Client: The target is the Inovirus-type Gp2 protein from Alteromonadales.

Target sequence: MSKYSTTSEYIIVDKEIWSINAGYSNAGYPLAIYTKPMKAIINQLNAMTKQYSRVLVVRFDLHLEEHTGNNEQLSKFIKLFFKRLRARYKLNDIGYAWCREHERSKQQHYHMAIFIEGRKIRTPFSLWEMIQDAWWFVQGGHMTMIPYRMVKRDDFQSRQDAIYHLSYLAKTRGKGYRPMQTKDYSNSRLK

Starting minibinder: SDEDIRHFDRVLDQNRRNFNRFLGTLNGDQMRLAKEYFDRIYALLDQLEALPDDARREADRLKRRAQEAFDEIEAYFDRYGRWLERNGL

Consultant: Every structure and outcome here is a prediction, with no measured affinity behind it.

Client: How does the binder fare with D to K at position 13 and R to L at position 16?

Consultant: That candidate scores far below the starting design. In the binder's first helix, D13 forms a salt bridge with target K152, while R16 rests against target Y148 and R149. The mutant has no reliable placement. Facing lysine with lysine may be costly, but the two mutations cannot be judged separately.

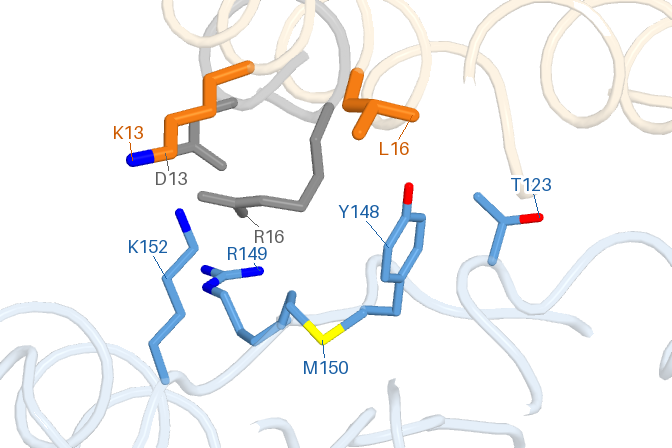
D to K at position 13 and R to L at position 16 near target Y148, R149 and K152, with old side chains gray, new ones orange and target residues blue. These views use one predicted model apiece and draw its polar contacts as dashes; the description keeps to bonds found in a majority of the models.

Client: What about K to Y at position 35?

Consultant: The calculation strongly disfavors it. K35, in the binder's second helix, lies against target F125 and S126, near the like charge of target R88. Tyrosine removes that charge pairing, yet no dependable complex emerges. Perhaps its rigid ring fits poorly where flexible lysine can adapt.

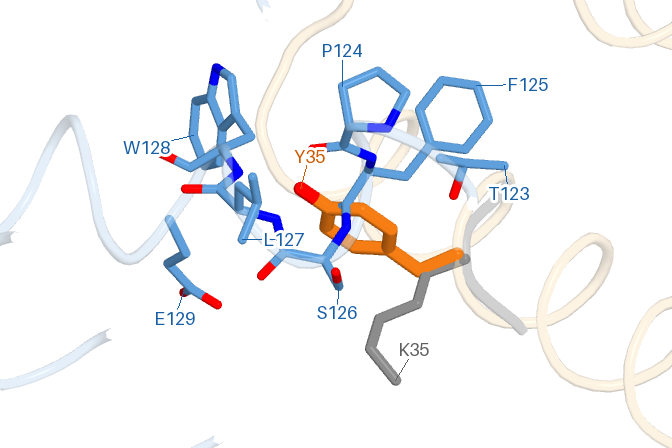
K to Y at position 35, overlaid on the earlier pose, near target F125, S126 and E129.

Client: And M to F at position 31?

Consultant: It scores below the parent sequence, meaning the best design so far. Both side chains reach from the second helix to target F125, W128 and M145, but binder L23 now trades target F125 for I146 and P147. The stiffer ring may disturb neighboring packing.

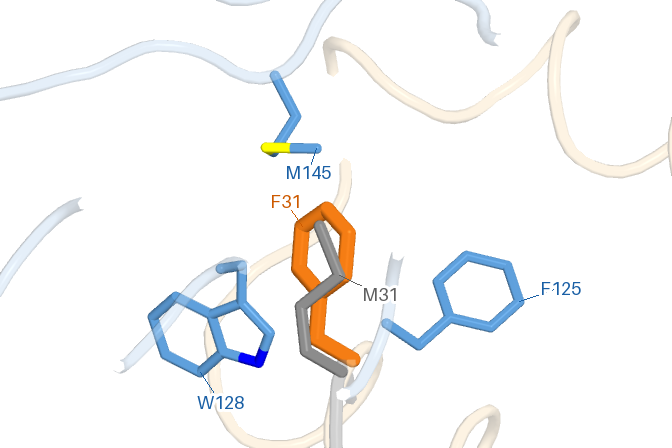
M to F at position 31 beside target F125, W128 and M145.

Client: What does G to I at position 24 do?

Consultant: It scores about level with the parent sequence and is not kept. This first-helix glycine only grazes target T144 and M145, whereas isoleucine settles against target T144 and I146. The extra packing brings no evident advantage.

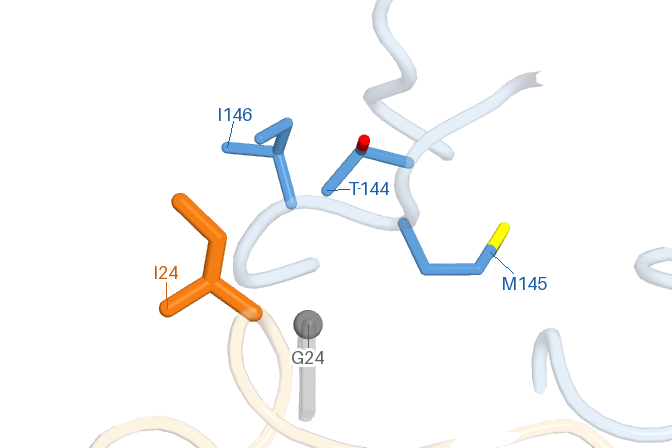
G to I at position 24 beside target T144, M145 and I146.

Client: How about N to M at position 20?

Consultant: This mutation is heavily disfavored. Binder N20, in the first helix, contacts target P147 and Y148 and hydrogen-bonds to the latter's backbone. Methionine's side chain cannot replace that bond, which may be why the binder's placement becomes uncertain.

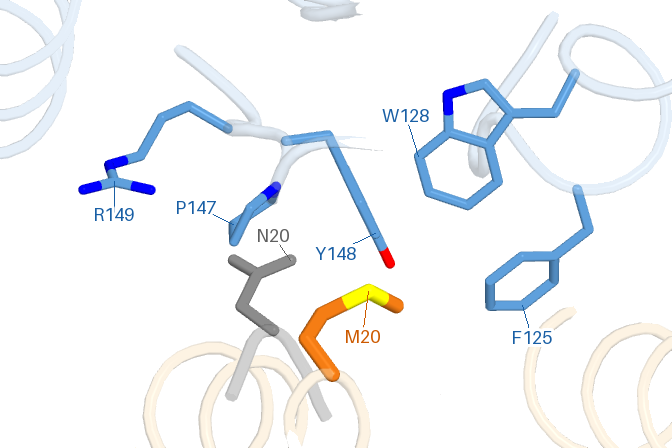
N to M at position 20 near target P147, Y148 and R149.

Client: And N to L at position 18?

Consultant: The calculation favors it, so it joins the parent sequence. Neither residue makes steady target contact; leucine may help by stabilizing the first helix. Elsewhere, binder F19 gains target W128 and Y148, and binder L23 gains target W128. Binder L23 and M31 lose target F125, and binder R32 loses its salt bridge to target E129.

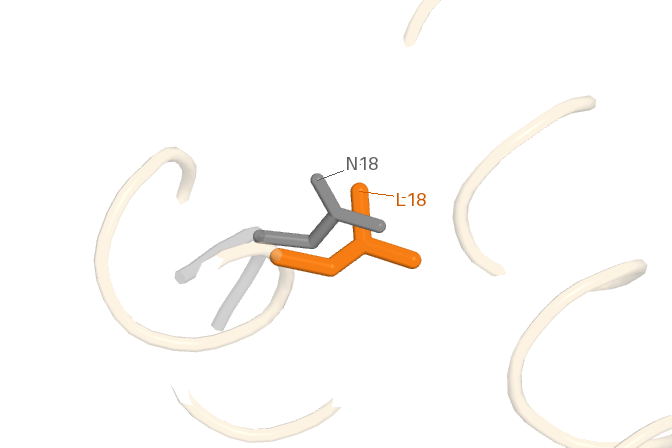
N to L at position 18, with no target residue close enough to draw.

Client: What about R to L at position 16 with Y to E at position 42?

Consultant: Together they score far below the parent sequence. Binder L16 touches target T123 and Y148 instead of Y148 and R149. In the second helix, binder E42 keeps tyrosine's contact with target R122 and adds hydrogen bonds to its backbone and to target T123. However, binder D9 switches its salt bridge from target R54 to R122, binder F19 loses target Y148, and binder M31 loses target W128. That rearrangement may outweigh the new bonds.

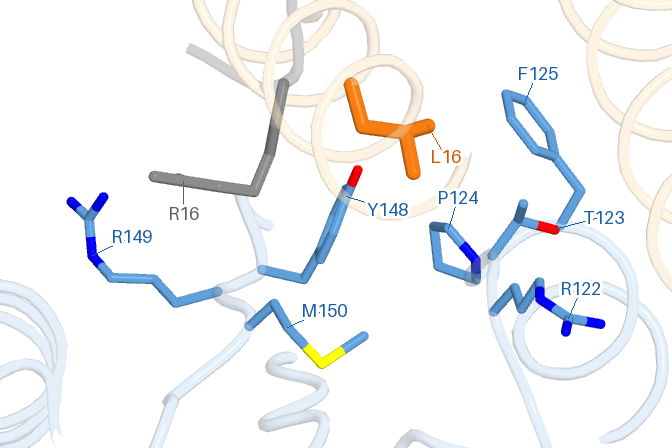
R to L at position 16 near target T123, Y148 and R149.

Client: How does F to W at position 19 fare?

Consultant: It is strongly disfavored. Binder F19 sits in the first helix against target F125, W128 and Y148. Tryptophan yields no trustworthy arrangement, suggesting that this aromatic cluster cannot accommodate the larger ring system.

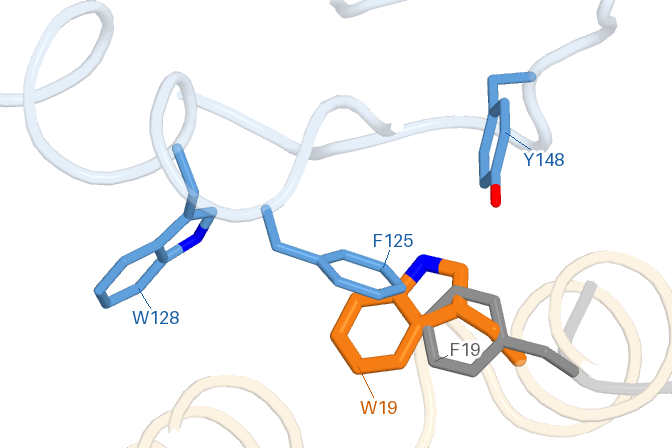
F to W at position 19 beside target F125, W128 and Y148.

Client: And Y to A at position 42?

Consultant: That scores far below the parent sequence. Binder Y42 leans on target R122, and with alanine the complex is poorly defined. A methyl group probably cannot replace the broad surface that tyrosine offers arginine.

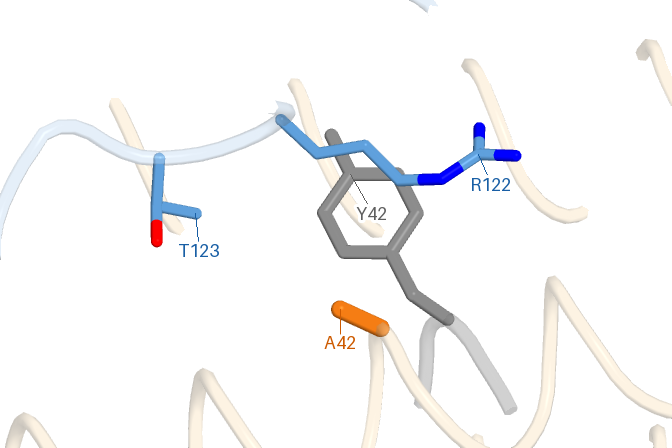
Y to A at position 42 beside target R122 and T123.

Client: What about R to N at position 16 with A to F at position 34?

Consultant: The pair scores roughly even with the parent sequence, which stays. Binder N16 loses arginine's contact with target R149 but keeps target Y148, adding hydrogen bonds to its backbone and side chain. Second-helix position 34 only brushes target F125 either way. Binder M31 trades target W128 for F125, and binder N20 loses packing against target Y148, so gains and losses may cancel.

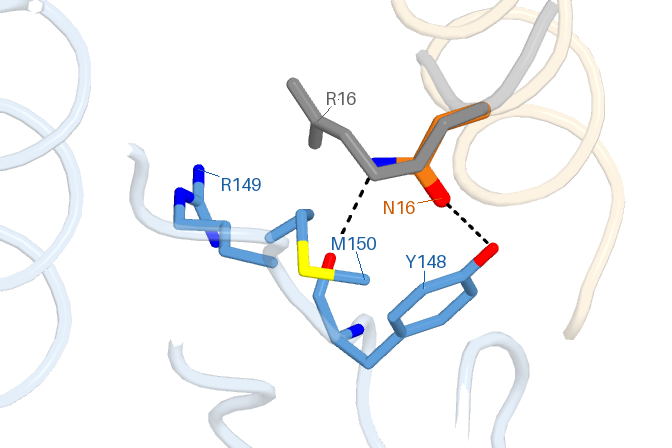
R to N at position 16 beside target Y148, R149 and M150.

Client: And L to K at position 23 with K to L at position 35?

Consultant: The calculation disfavors them by a wide margin. Binder L23, in the first helix, nestles against target W128, M145, I146 and P147, while binder K35 touches target F125. The candidate cannot be placed reliably. A charge in that nonpolar patch is a plausible cause, though either mutation could contribute.

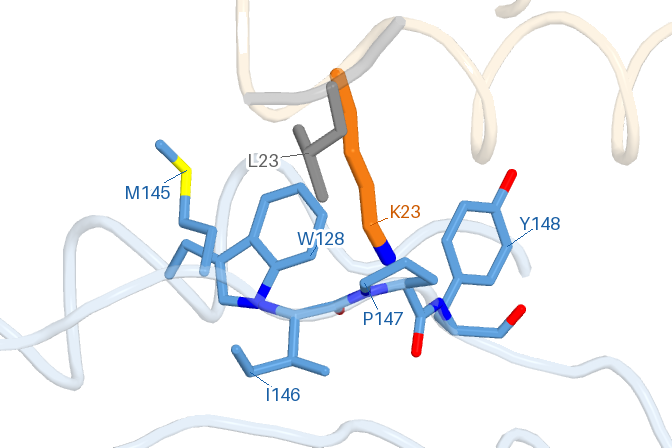
L to K at position 23, overlaid on the earlier pose, near target W128, M145, I146 and P147.

Client: What does F to Y at position 19 do?

Consultant: It scores far below the parent sequence. One added hydroxyl turns phenylalanine's fit against target F125, W128 and Y148 into an uncertain placement. Taken with tryptophan, this suggests little tolerance for extra size or polarity.

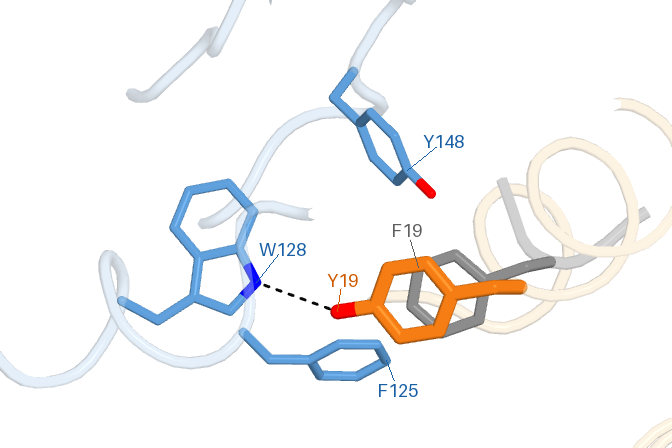
F to Y at position 19 beside target F125, W128 and Y148.

Client: How about N to W at position 20?

Consultant: It is sharply disfavored, and no convincing complex appears. Like methionine, tryptophan is bulkier than asparagine and probably cannot reproduce its hydrogen bond to the backbone of target Y148.

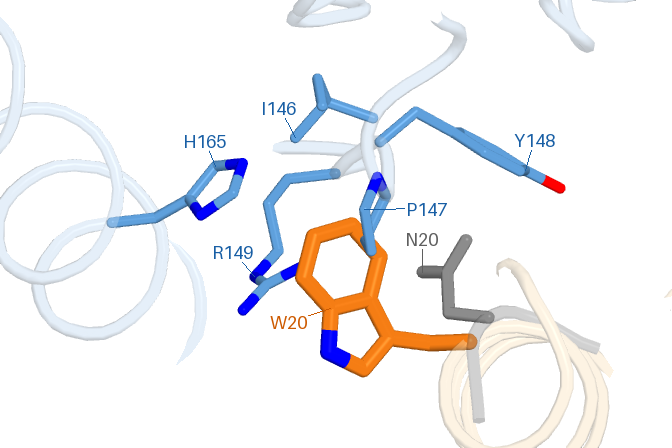
N to W at position 20, overlaid on the earlier pose, near target P147, Y148 and R149.

Client: And Q to R at position 14?

Consultant: This candidate scores far below the parent sequence. Neither side chain at this first-helix position steadily touches the target. Binder M31 and A34 regain target F125, and binder R32 regains its salt bridge with target E129, so the contacts do not explain the drop.

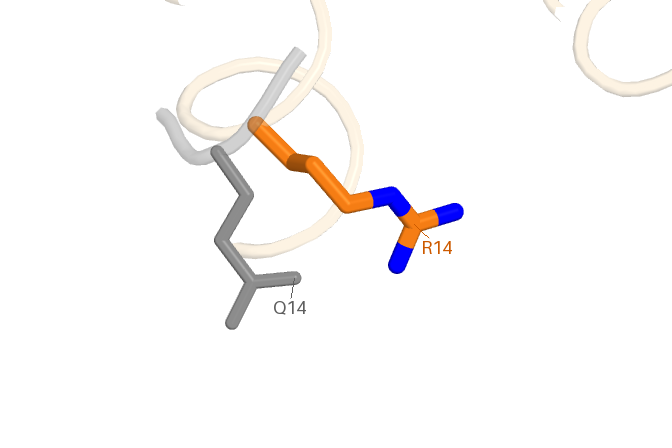
Q to R at position 14, with no target residue near enough to show.

Client: What about Q to M at position 30?

Consultant: The calculation strongly disfavors it. Binder Q30, in the second helix, has no lasting target contact, yet methionine leaves the binding arrangement unresolved. The contacts offer no explanation.

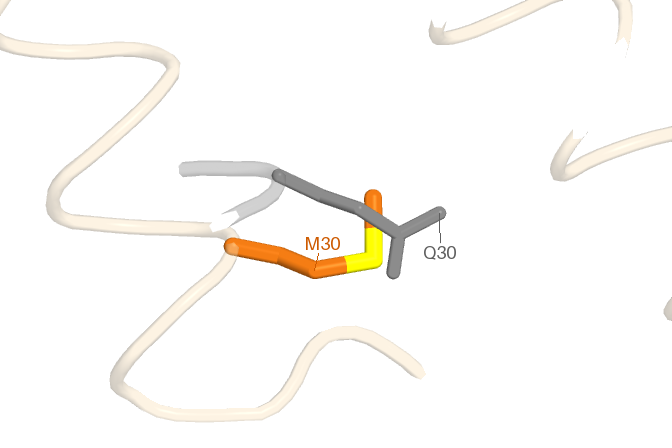
Q to M at position 30, with no target residue within drawing range.

Client: How does L to Y at position 45 fare?

Consultant: It scores above the parent sequence and is carried forward. Neither residue at this second-helix position holds a steady target contact. Binder E49 gains a salt bridge with target R119 and binder M31 recovers target F125, while binder N20 loses packing against target Y148. The benefit may be indirect.

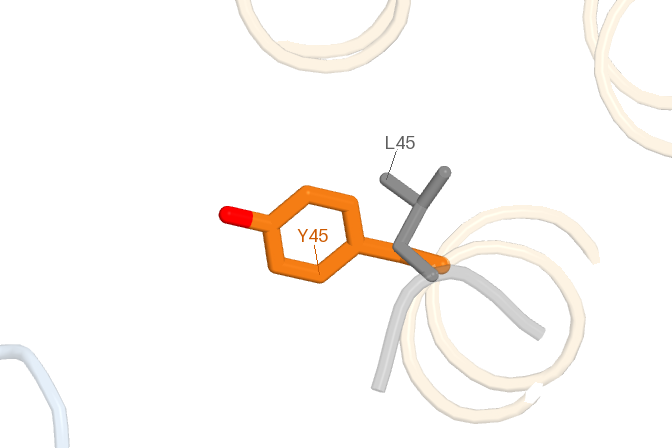
L to Y at position 45, with no target residue close enough to appear.

Client: And R to E at position 16 with E to R at position 85?

Consultant: The pair is favored by the calculation, and both are kept. Binder E16 retains packing against target Y148 and R149, removes the like-charge pairing with the latter, and hydrogen-bonds to the backbone of target M150. Binder Y45 gains a hydrogen bond to target R54. Position 85, in the third helix, has no steady target contact before or after. Glutamate plausibly suits the positive surroundings of position 16, but neither mutation is tested alone.

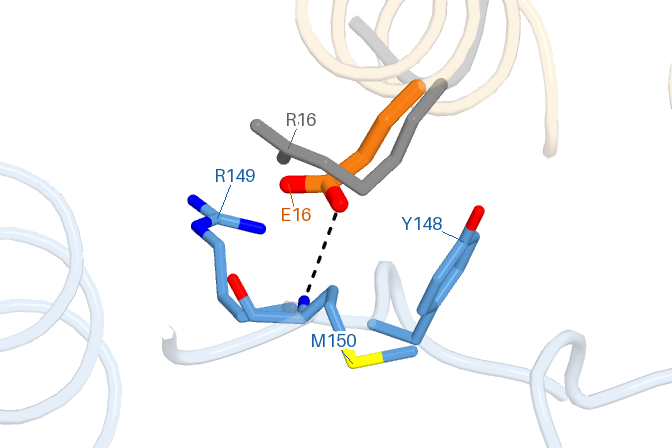
R to E at position 16 beside target Y148, R149 and M150.

Client: Which design is best overall?

Consultant: The one combining N to L at position 18, L to Y at position 45, R to E at position 16 and E to R at position 85. It scores far above the start.

Final sequence: SDEDIRHFDRVLDQNERLFNRFLGTLNGDQMRLAKEYFDRIYALYDQLEALPDDARREADRLKRRAQEAFDEIEAYFDRYGRWLRRNGL

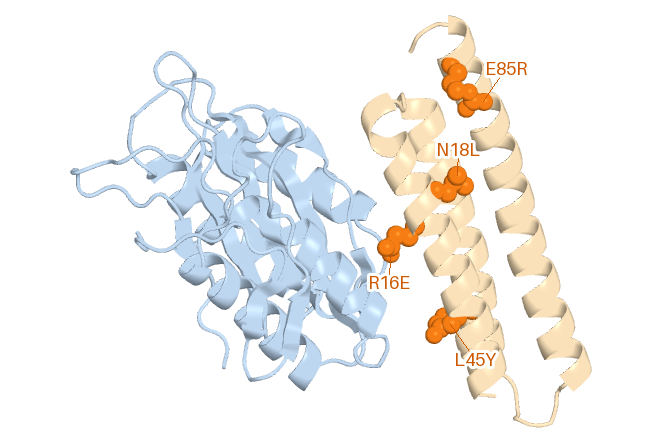
The final complex, with the target pale blue, the binder pale orange and side chains that differ from the start as orange spheres.

Client: What does this target want from a binder?

Consultant: The predictions favor a closely fitted nonpolar center, with binder F19, L23 and flexible M31 covering the patch around target F125, W128 and M145, and binder K35 and F38 also meeting target F125. They favor compact asparagine at binder position 20 for its backbone hydrogen bond, and tyrosine at 42 against target R122.

Around that center, acidic side chains meet the target's positive charges: binder D9, D13, D46 and E49 pair with target R54, K152, R122 and R119, respectively. Binder L18 and Y45 are favored too, as is E16 together with R85.

The predictions argue against larger side chains at binder positions 19 and 20, the aromatic replacements tried at 31 and 35, and alanine at 42. Lysine at 13 or 23 is suspect, though seen only in paired mutations. Even positions without steady target contact, such as 14 and 30, cannot be assumed free to change.